The target was an AMP-binding enzyme C-terminal domain-containing protein from Amniota.

Target sequence: SAAWKEPWAGPCAGAELSLCSPRYRIGPFEVESALIEHPAVAEAAVVSSPDPVRGEVVKAFIVVTPAFVSHDREKLTLELQQHVKKATAPYKYPRKVEFVQDLPKTVSGKIQRKVLKNKEWARV

Starting antibody Fv, numbered sequentially along each chain: VH: EVQLQQSGPELVKPGASVKISCKASGYTYAGYDFHWVKQSHGKSLEWVGYTDSLDGETGYNQKFKSKATLTLDNSSRTAYMELRSLTSEDSAVYYCVRLNTYTWDRWRYYWGQGTTLTVSS VL: DIKMTQSPSSMYASLGERVTITCKASQGKYNWLSWFQQKPGKSPKTLIYRATNLADGVPSRFSGSGSGQDYSLTISSLEYEDMGIYYCLQLSYGSNTFGAGTKLELK

Predicted complex (target, then binder):
């Protein structure tokens, strides 16, 4: 829609400034696209997450590929963060990464990022 | 387990500068912040600021903006706090702290051992 | 700009006694308050995070309560090893504020 058409304004305006750090605008699809390029990532969804230091930070939910199911999660987190920094810009990496079995989807298969965001913010 | 090793005690004269280091080991891979905390004798702890472990981005308590400079050496996983124009009011124990709020269900504070700074004429 | 009022500044208590320490923040926000214990010459040790969550390895006699502006740390039955100074910390987007501390001494 019109509210979402700017790369920075659409996702940030619709989901709010939480996909944009207080200092930077970060497009969730740019981050997701970079993540999906990594062989460990089967699916990725990027939402905002509350942070006591910065207010809001970028969080990625990752479904890992079978080859990476047994890999150390902390090592994989850093690898994915560094991959996004290299593929986009230093400040665009997801500061939080959570590995999940599946992502919430509509009946048509679209990832429900709003559901993920609402759950994330309810955890505070 | 995560370990933070700070540089040793410092005895310095007023007007000088000092650089305190904090080296992280035992964990290796998630993004996090190095936080700095000042503890004066008989006084409460004061938060100084943070440095991002991955890109060196900093944030400061306004009280310390003109006093402290926070930096990071990514290759050695070492954070630094430089304190300048030292006065006796800067004498304190300084801690580095890794605060892990990045897991949704659990917060962890990992504290360095502290660095005692004495500013004496 | 947030002020944190911690009470009492010091107290004496007997073994087995129930002890309560409070922190009041000048502004109400999320439940991003932690409690710490510090022994002489040692770094602080985390007791409670996010107001009510017991940190790993901390005895169950410690509990935290409260939200917004008013928070309490309770020791249900005081033990000798609980002597020390207790601090609260509120995290608030770079306005991170510690309480002034409560010195807990054995009666």
């Amino acid at each position: 829609s019109a509210a979402w058409k700017e790369p920075w304004a659409g996702p940030c305006a619709g989901a709010e400034l939480s996909l944009c750090s207080p200092r930077y605008r970060i497009g969730p699809f740019e981050v997701e696209s970079a993540l999906i390029e990594h062989p460990a990532v089967a699916e990725a969804a990027v939402v905002s997450s509350p942070d006591p230091v910065r207010g809001e930070v970028v969080k990625a939910f990752i479904v890992v590929t079978p080859a990476f199911v047994s890999h150390d999660r902390e090592k994989l987190t850093l690898e994915l963060q560094q991959h996004v920094k290299k593929a986009t810009a230093p400040y665009k990496y997801p500061r939080k990464v959570e590995f999940v079995q599946d992502l919430p989807k509509t009946v048509s298969g679209k990832i429900q990022r709003k559901v993920l965001k609402n759950k994330e913010w309810a955890r505070v | 387990e995560v370990q933070l090793q700070q540089s040793g005690p410092e005895l310095v004269k007023p007007g000088a500068s000092v650089k305190i280091s904090c080296k992280a080991s035992g964990y290796t891979y998630a993004g996090y912040d190095f936080h700095w905390v000042k503890q004066s004798h008989g006084k409460s702890l004061e938060w100084v600021g943070y440095t991002d472990s991955l890109d060196g981005e900093t944030g400061y308590n306004q009280k310390f903006k003109s006093k402290a400079t926070l930096t990071l050496d990514n290759s050695s996983r070492t954070a630094y706090m430089e304190l300048r124009s030292l006065t006796s009011e800067d004498s304190a124990v300084y801690y580095c702290v890794r605060l892990n709020t990045y897991t949704w269900d659990r917060w962890r504070y990992y504290w360095g051992q502290g660095t005692t700074l004495t500013v004496s004429s | 700009d947030i002020k944190m009022t911690q009470s009492p500044s010091s107290m004496y208590a007997s073994l087995g006694e129930r002890v309560t320490i409070t922190c009041k923040a000048s502004q109400g926000k999320y439940n991003w308050l932690s409690w710490f214990q510090q022994k002489p010459g040692k770094s602080p040790k985390t007791l409670i995070y996010r107001a009510t969550n017991l940190a790993d390895g901390v005895p169950s006699r410690f509990s935290g309560s409260g939200s917004g502006q008013d928070y309490s740390l309770t020791i249900s039955s005081l033990e000798y090893e609980d002597m020390g100074i207790y601090y609260c910390l509120q995290l608030s987007y770079g306005s991170n504020t510690f309480g002034a501390g409560t010195k807990l001494e054995l009666k």

All structures and outcomes here were predicted by a model rather than measured, and real binding may differ.

## Variant 1: heavy-chain T28S

Heavy-chain T28, in CDR-H1, only grazed target L78. Its replacement by serine left predicted binding about the same, so the starting design remained the running best. The serine hydrogen-bonded to target E74, apparently to little benefit.

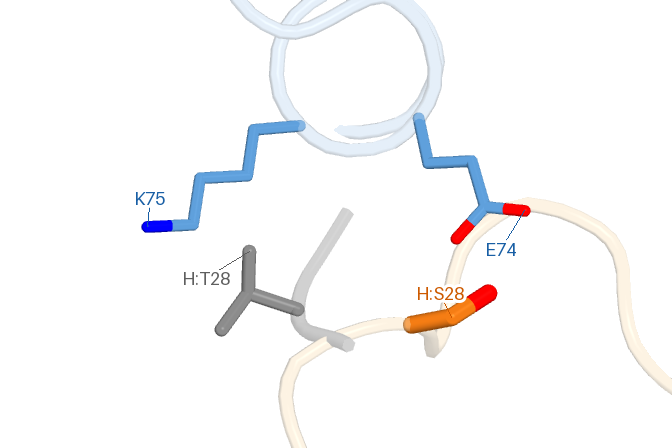
Heavy-chain T28S near target E74 and K75, with the old side chain gray, the new one orange and target residues blue. Dashes in these pictures mark polar contacts in a single prediction; the text goes by what most predictions agree on, which may be fewer bonds.

## Variant 2: light-chain Y30T and S92G

Light-chain Y30 in CDR-L1 lay against target V124, and light-chain S92 in CDR-L3 brushed target P52. The pair of replacements was predicted to impair binding. Threonine lost the V124 contact, while glycine stayed near P52. The lost aromatic packing may have outweighed a new backbone hydrogen bond between light-chain G94 and target P52.

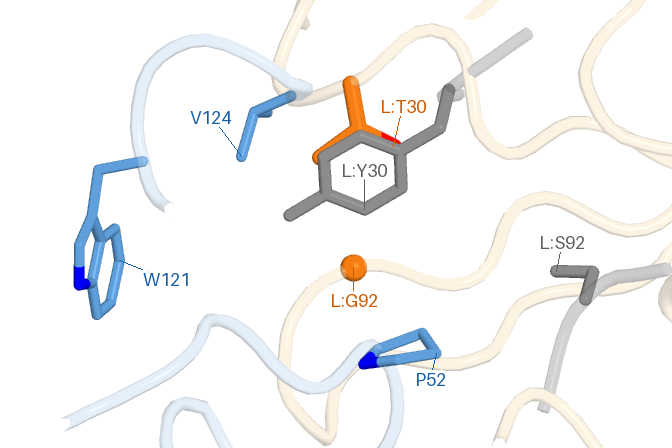
Light-chain Y30T and S92G with target P52, W121 and V124.

## Variant 3: heavy-chain D55W, light-chain G94P

Heavy-chain D55 in CDR-H2 formed a salt bridge with target R95, and light-chain G94 lightly touched target P52 and V53. By the model, this variant was less likely to bind. It could not be placed reliably on the target, so no contacts explained the result.

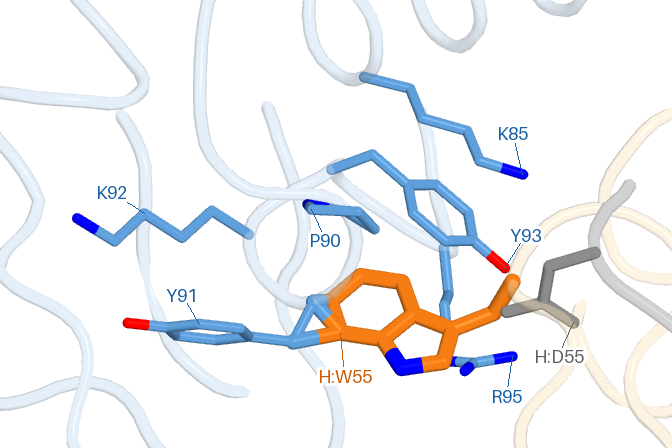
Heavy-chain D55W with target K85, K92, Y93 and R95.

## Variant 4: heavy-chain Y29W, H35Y and Y102W

Heavy-chain Y29 and H35 rested on target E74 and V53, respectively. Heavy-chain Y102, in CDR-H3, hydrogen-bonded to target R54 and lay against target R95 and K96. Enlarging all three was predicted to impair binding. The model found no dependable arrangement for the complex, leaving crowding as only a guess.

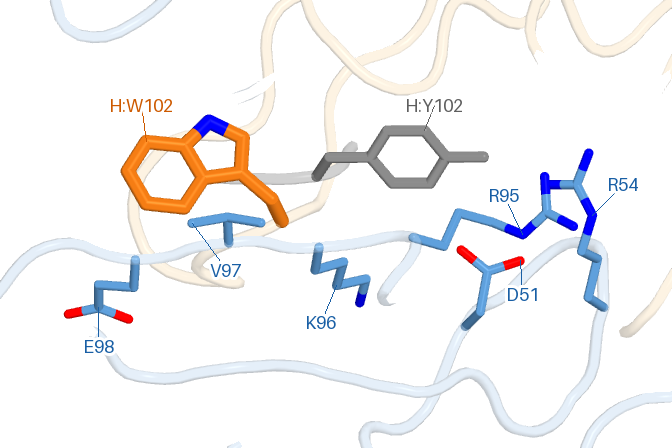
Heavy-chain Y102W with target D51, R54, R95 and K96.

## Variant 5: heavy-chain Y29L, light-chain L91Y

Heavy-chain Y29 contacted target E74, and light-chain L91 contacted target P52. With both replaced, predicted binding was essentially unchanged, and neither replacement was kept. The antibody shifted, leucine made no lasting contact, and the new tyrosine still met P52. The packing against E74 therefore seemed dispensable here.

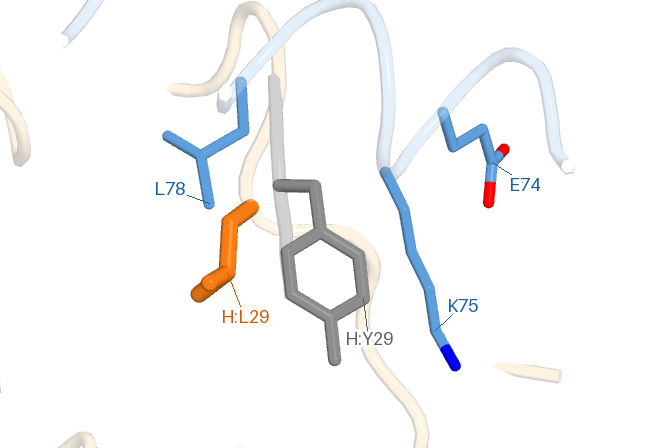
Heavy-chain Y29L with target E74, K75 and L78.

## Variant 6: heavy-chain W104S, light-chain Y93P and N96F

Heavy-chain W104 in CDR-H3 leaned on target R123. In CDR-L3, light-chain Y93 touched target P52 and G55 and shared a backbone hydrogen bond with P52, which light-chain N96 just reached. The combination was predicted to improve binding and became the running best.

In a shifted pose, the serine hydrogen-bonded to target R123, and heavy-chain D105 gained a salt bridge to the same arginine. The proline lay along target P52 through G55, and the phenylalanine covered P52 and V53, although heavy-chain H35 left V53. Polar partners for the arginine and nonpolar rings for the loop plausibly both helped, but no single replacement could be credited.

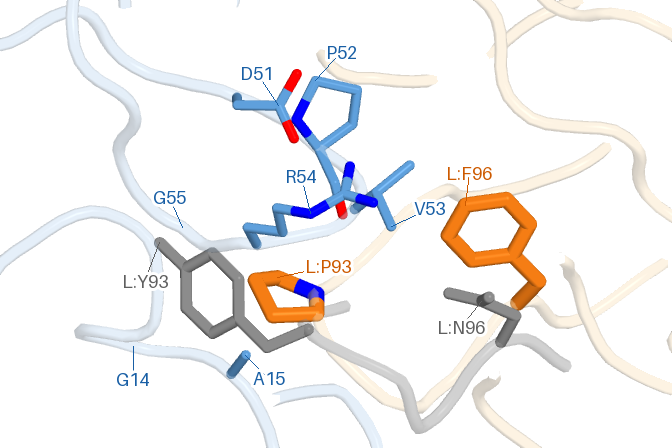
Light-chain Y93P and N96F with target P52, V53, R54 and G55.

## Variant 7: heavy-chain N100D

Heavy-chain N100 in CDR-H3 had no stable contact with the target. Aspartate made the antibody more likely to bind, by the model, and was carried forward. It made no stable contact either, so any explanation was indirect: the negative charge may have suited this lysine- and arginine-rich site, or helped shape the loop.

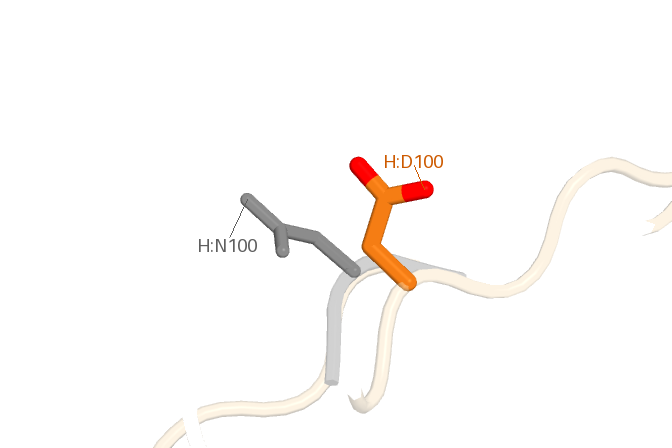
Heavy-chain N100D, with no target residue close enough to draw.

## Variant 8: light-chain L33F and S92A

Light-chain L33 in CDR-L1 did not engage the target, and light-chain S92 skimmed target P52. These replacements were predicted to improve binding, and both joined the running best. Their own contacts were unchanged, but heavy-chain S104 gained a hydrogen bond to target K59, while light-chain P93 and F96 eased off target P52. Repacking within the antibody may have adjusted its loops.

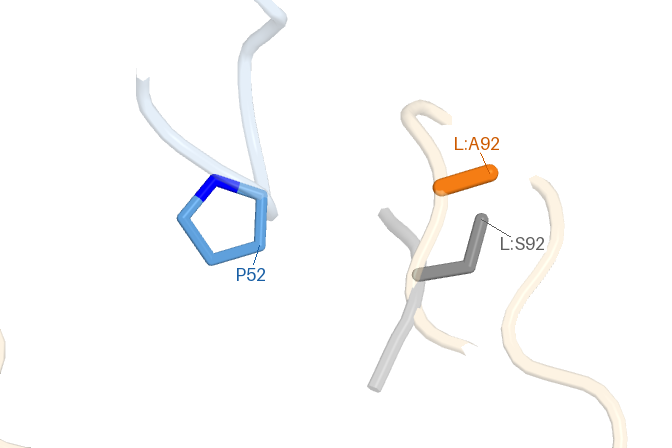
Light-chain S92A beside target P52.

## Variant 9: heavy-chain D55Y

In the running best, heavy-chain D55 now formed a salt bridge with target K92 and lay against target K85 and Y93. Tyrosine was predicted to impair binding. Its ring met target Y91 and it hydrogen-bonded to the target Y93 backbone, but the salt bridge disappeared and the antibody moved. Heavy-chain D52 lost target Y93, and heavy-chain G31 lost target Q81. A small acid apparently fitted beside these lysines better than a neutral ring.

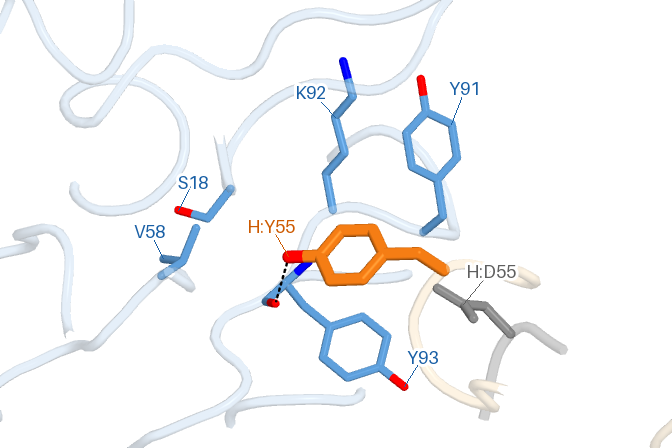
Heavy-chain D55Y with target Y91, K92 and Y93, the old binder laid onto the new pose.

## Variant 10: heavy-chain G31S, D52Y and S104W

The backbone of heavy-chain G31 hydrogen-bonded to target Q81. Heavy-chain D52 formed salt bridges with target R54 and R95 and a hydrogen bond with target Y93. Heavy-chain S104 hydrogen-bonded to target K59, K96 and E120 and touched R123. This variant was far less likely to bind, by the model.

The pose changed, and although the new serine bonded to Q81, tyrosine merely rested on R95, and tryptophan engaged only R123. Dismantling two polar networks together was the likely cost.

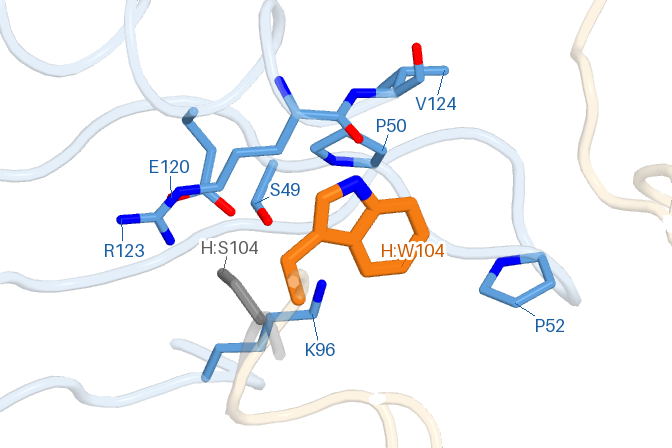
Heavy-chain S104W with target K96, E120, R123 and V124.

## Variant 11: heavy-chain Y32D and D55E

Heavy-chain Y32 in CDR-H1 had no regular target partner, whereas heavy-chain D55 paired with target K92. The replacements were predicted to impair binding. The new aspartate found no partner, and glutamate bridged to target K85 instead, also bonding to target Y93. The antibody shifted, bringing heavy-chain D33 near the like-charged target D51. Length may thus matter as well as charge at heavy-chain position 55, though Y32D could have contributed.

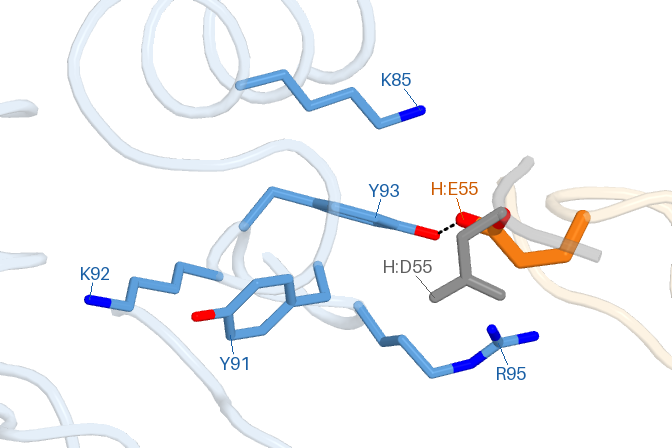
Heavy-chain D55E with target K85, K92 and Y93.

## Variant 12: heavy-chain Y29I, Y50D and T101I

Heavy-chain Y29 touched target E74, heavy-chain Y50 covered target V53 and R54, and heavy-chain T101 hydrogen-bonded to target D51. Replacing them was predicted to impair binding severely. In an altered pose, the isoleucines met target E74 and P52, but the threonine's hydrogen bond was gone and aspartate scarcely reached V53 and R54. Losing both the aromatic cover and that bond probably loosened the modelled hold on this loop.

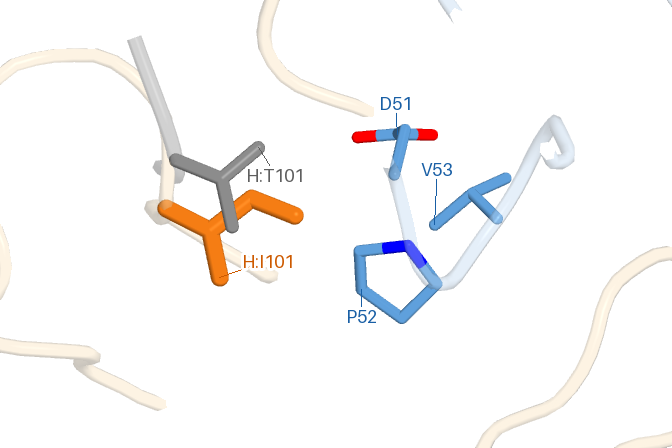
Heavy-chain T101I with target D51, P52 and V53.

## Variant 13: heavy-chain T58H, S104T and D105S

Heavy-chain T58 made no consistent contact, heavy-chain S104 bonded to target K59, K96 and E120, and heavy-chain D105 paired with target R123. The model made this variant much less likely to bind. The antibody moved, threonine only brushed E120, and neither histidine nor the new serine engaged the target. The lost salt bridge and hydrogen bonds offered the likeliest reason, with threonine's extra methyl perhaps fitting poorly.

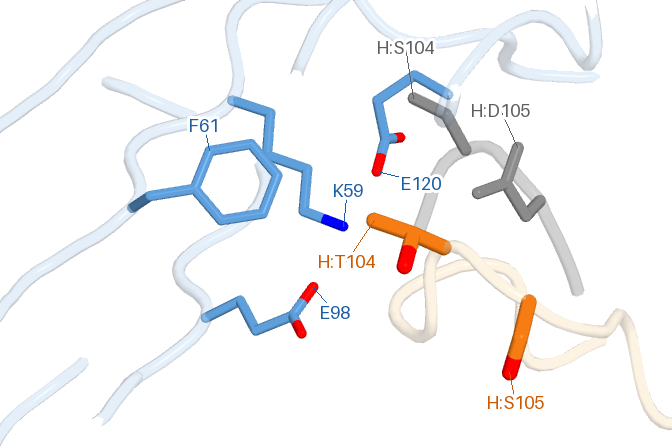
Heavy-chain S104T and D105S with target K59, E98 and E120, the old binder laid onto the new pose.

## Variant 14: heavy-chain Y29F and D105E

Heavy-chain Y29 sat against target E74, and heavy-chain D105 bridged to target R123. These conservative replacements were predicted to impair binding. Phenylalanine moved to target L78 and glutamate kept the salt bridge, but the pose changed, separating heavy-chain G31 from target Q81 and heavy-chain H35 from target V53. The longer acid may have held its partner at the expense of contacts elsewhere, though it was not tested alone.

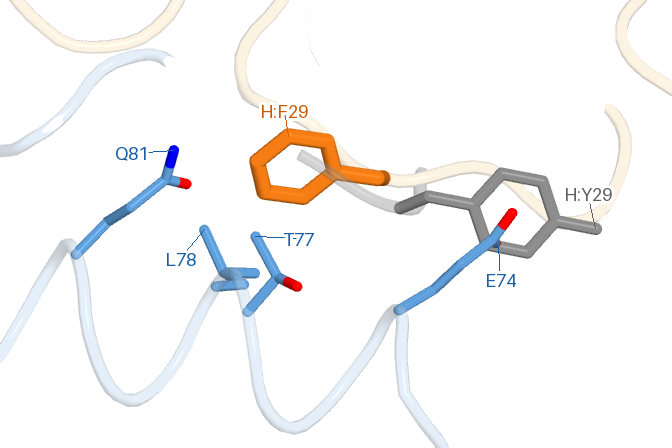
Heavy-chain Y29F with target E74, T77, L78 and Q81.

## Variant 15: heavy-chain G31M and D55Y

Heavy-chain G31 bonded through its backbone to target Q81, and heavy-chain D55 sat among target K85, K92 and Y93. With both replaced, the antibody was less likely to bind, by the model. Methionine reached target Y93 and R95 in a shifted pose, but tyrosine hardly touched Y93. The added packing apparently did not repay the lost hydrogen bond and salt bridge.

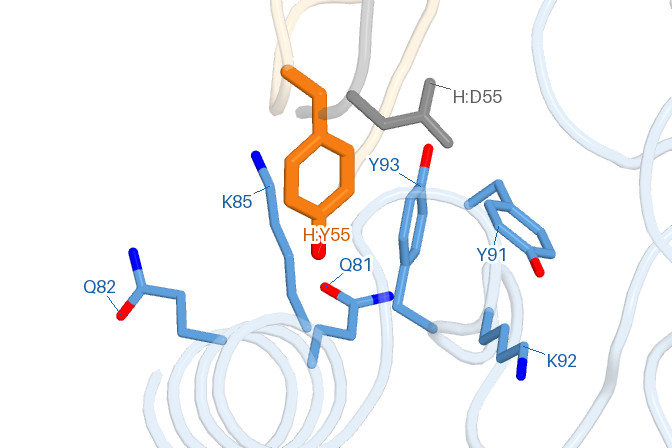
Heavy-chain D55Y with target Q81, K85, K92 and Y93.

## Variant 16: heavy-chain D55Y, light-chain Y30F and L91W

Heavy-chain D55 paired with target K92, while light-chain Y30 and L91 lay on target V124 and P52, respectively. This set was predicted to impair binding greatly. Both light-chain positions kept their partners, and the new tyrosine lay against target Y91 and Y93 as the antibody shifted. The penalty exceeded that of D55Y alone, suggesting a further cost in the light chain, possibly from tryptophan's bulk.

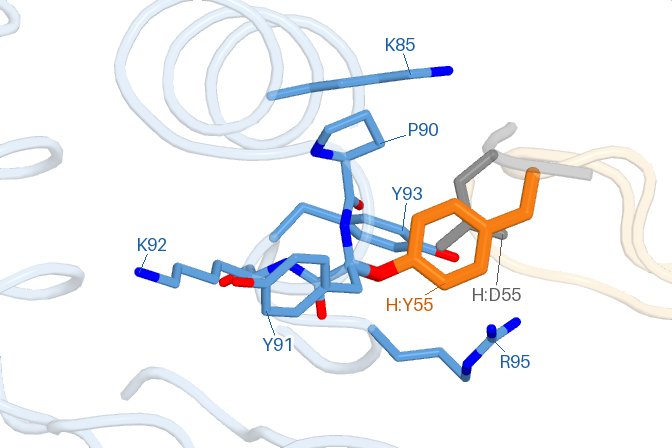
Heavy-chain D55Y with target K85, Y91, K92 and Y93.

## Variant 17: heavy-chain T101Q and Y102E, light-chain R50G

Heavy-chain T101 hydrogen-bonded to target D51. Heavy-chain Y102 only skimmed target R95, K96 and V97, as light-chain R50 in CDR-L2 did target R123. By the model, binding became far less likely. Glutamine settled against target P52, the other two made no lasting contact, and the pose moved. As with T101I, losing the D51 bond may have mattered, although neither variant isolated it.

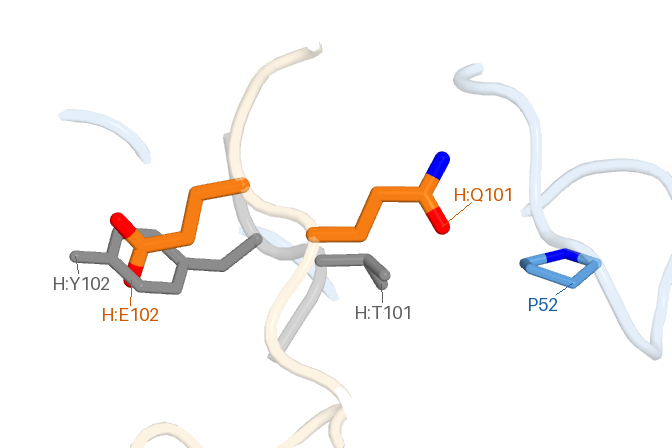
Heavy-chain T101Q and Y102E near target P52, the old binder laid onto the new pose.

## The overall best

Variant 8 was the overall best, carrying heavy-chain N100D and W104S with light-chain L33F, S92A, Y93P and N96F. By the model, it was far more likely to bind than the starting design, and its interface was confidently predicted.

Final sequence: VH: EVQLQQSGPELVKPGASVKISCKASGYTYAGYDFHWVKQSHGKSLEWVGYTDSLDGETGYNQKFKSKATLTLDNSSRTAYMELRSLTSEDSAVYYCVRLDTYTSDRWRYYWGQGTTLTVSS VL: DIKMTQSPSSMYASLGERVTITCKASQGKYNWFSWFQQKPGKSPKTLIYRATNLADGVPSRFSGSGSGQDYSLTISSLEYEDMGIYYCLQLAPGSFTFGAGTKLELK

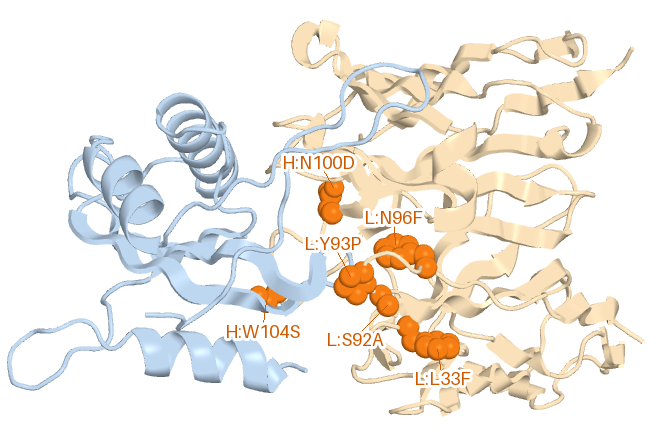
The whole final complex, with the target pale blue, the binder pale orange and side chains that differ from the start as orange spheres.

## What this target wants

The predictions favored acids facing the target's basic residues: heavy-chain D33, D52 and E57 around target R54, heavy-chain D52 also at target R95, heavy-chain D55 and E57 at target K92, and heavy-chain D105 at target R123. Aspartate was also favored at heavy-chain position 100, without direct contact. Small hydroxyl side chains completed the polar network, with heavy-chain T101 at target D51 and heavy-chain S104 among target K59, K96 and E120.

Around the target loop from P50 to G55, the predictions favored aromatic and nonpolar cover, supplied by heavy-chain H35, Y50 and W107 and light-chain W32, L91, P93 and F96. Light-chain Y30 and W32 similarly covered target V124.

The clearest thing to avoid was an aromatic ring in place of heavy-chain D55. Evidence elsewhere came from combined replacements, but the predictions disfavored variants that lengthened the contacting aspartates, enlarged heavy-chain G31, T101 or S104, or removed the ring of heavy-chain Y50 or light-chain Y30. In the model, new packing generally failed to make up for a lost salt bridge or hydrogen-bond network.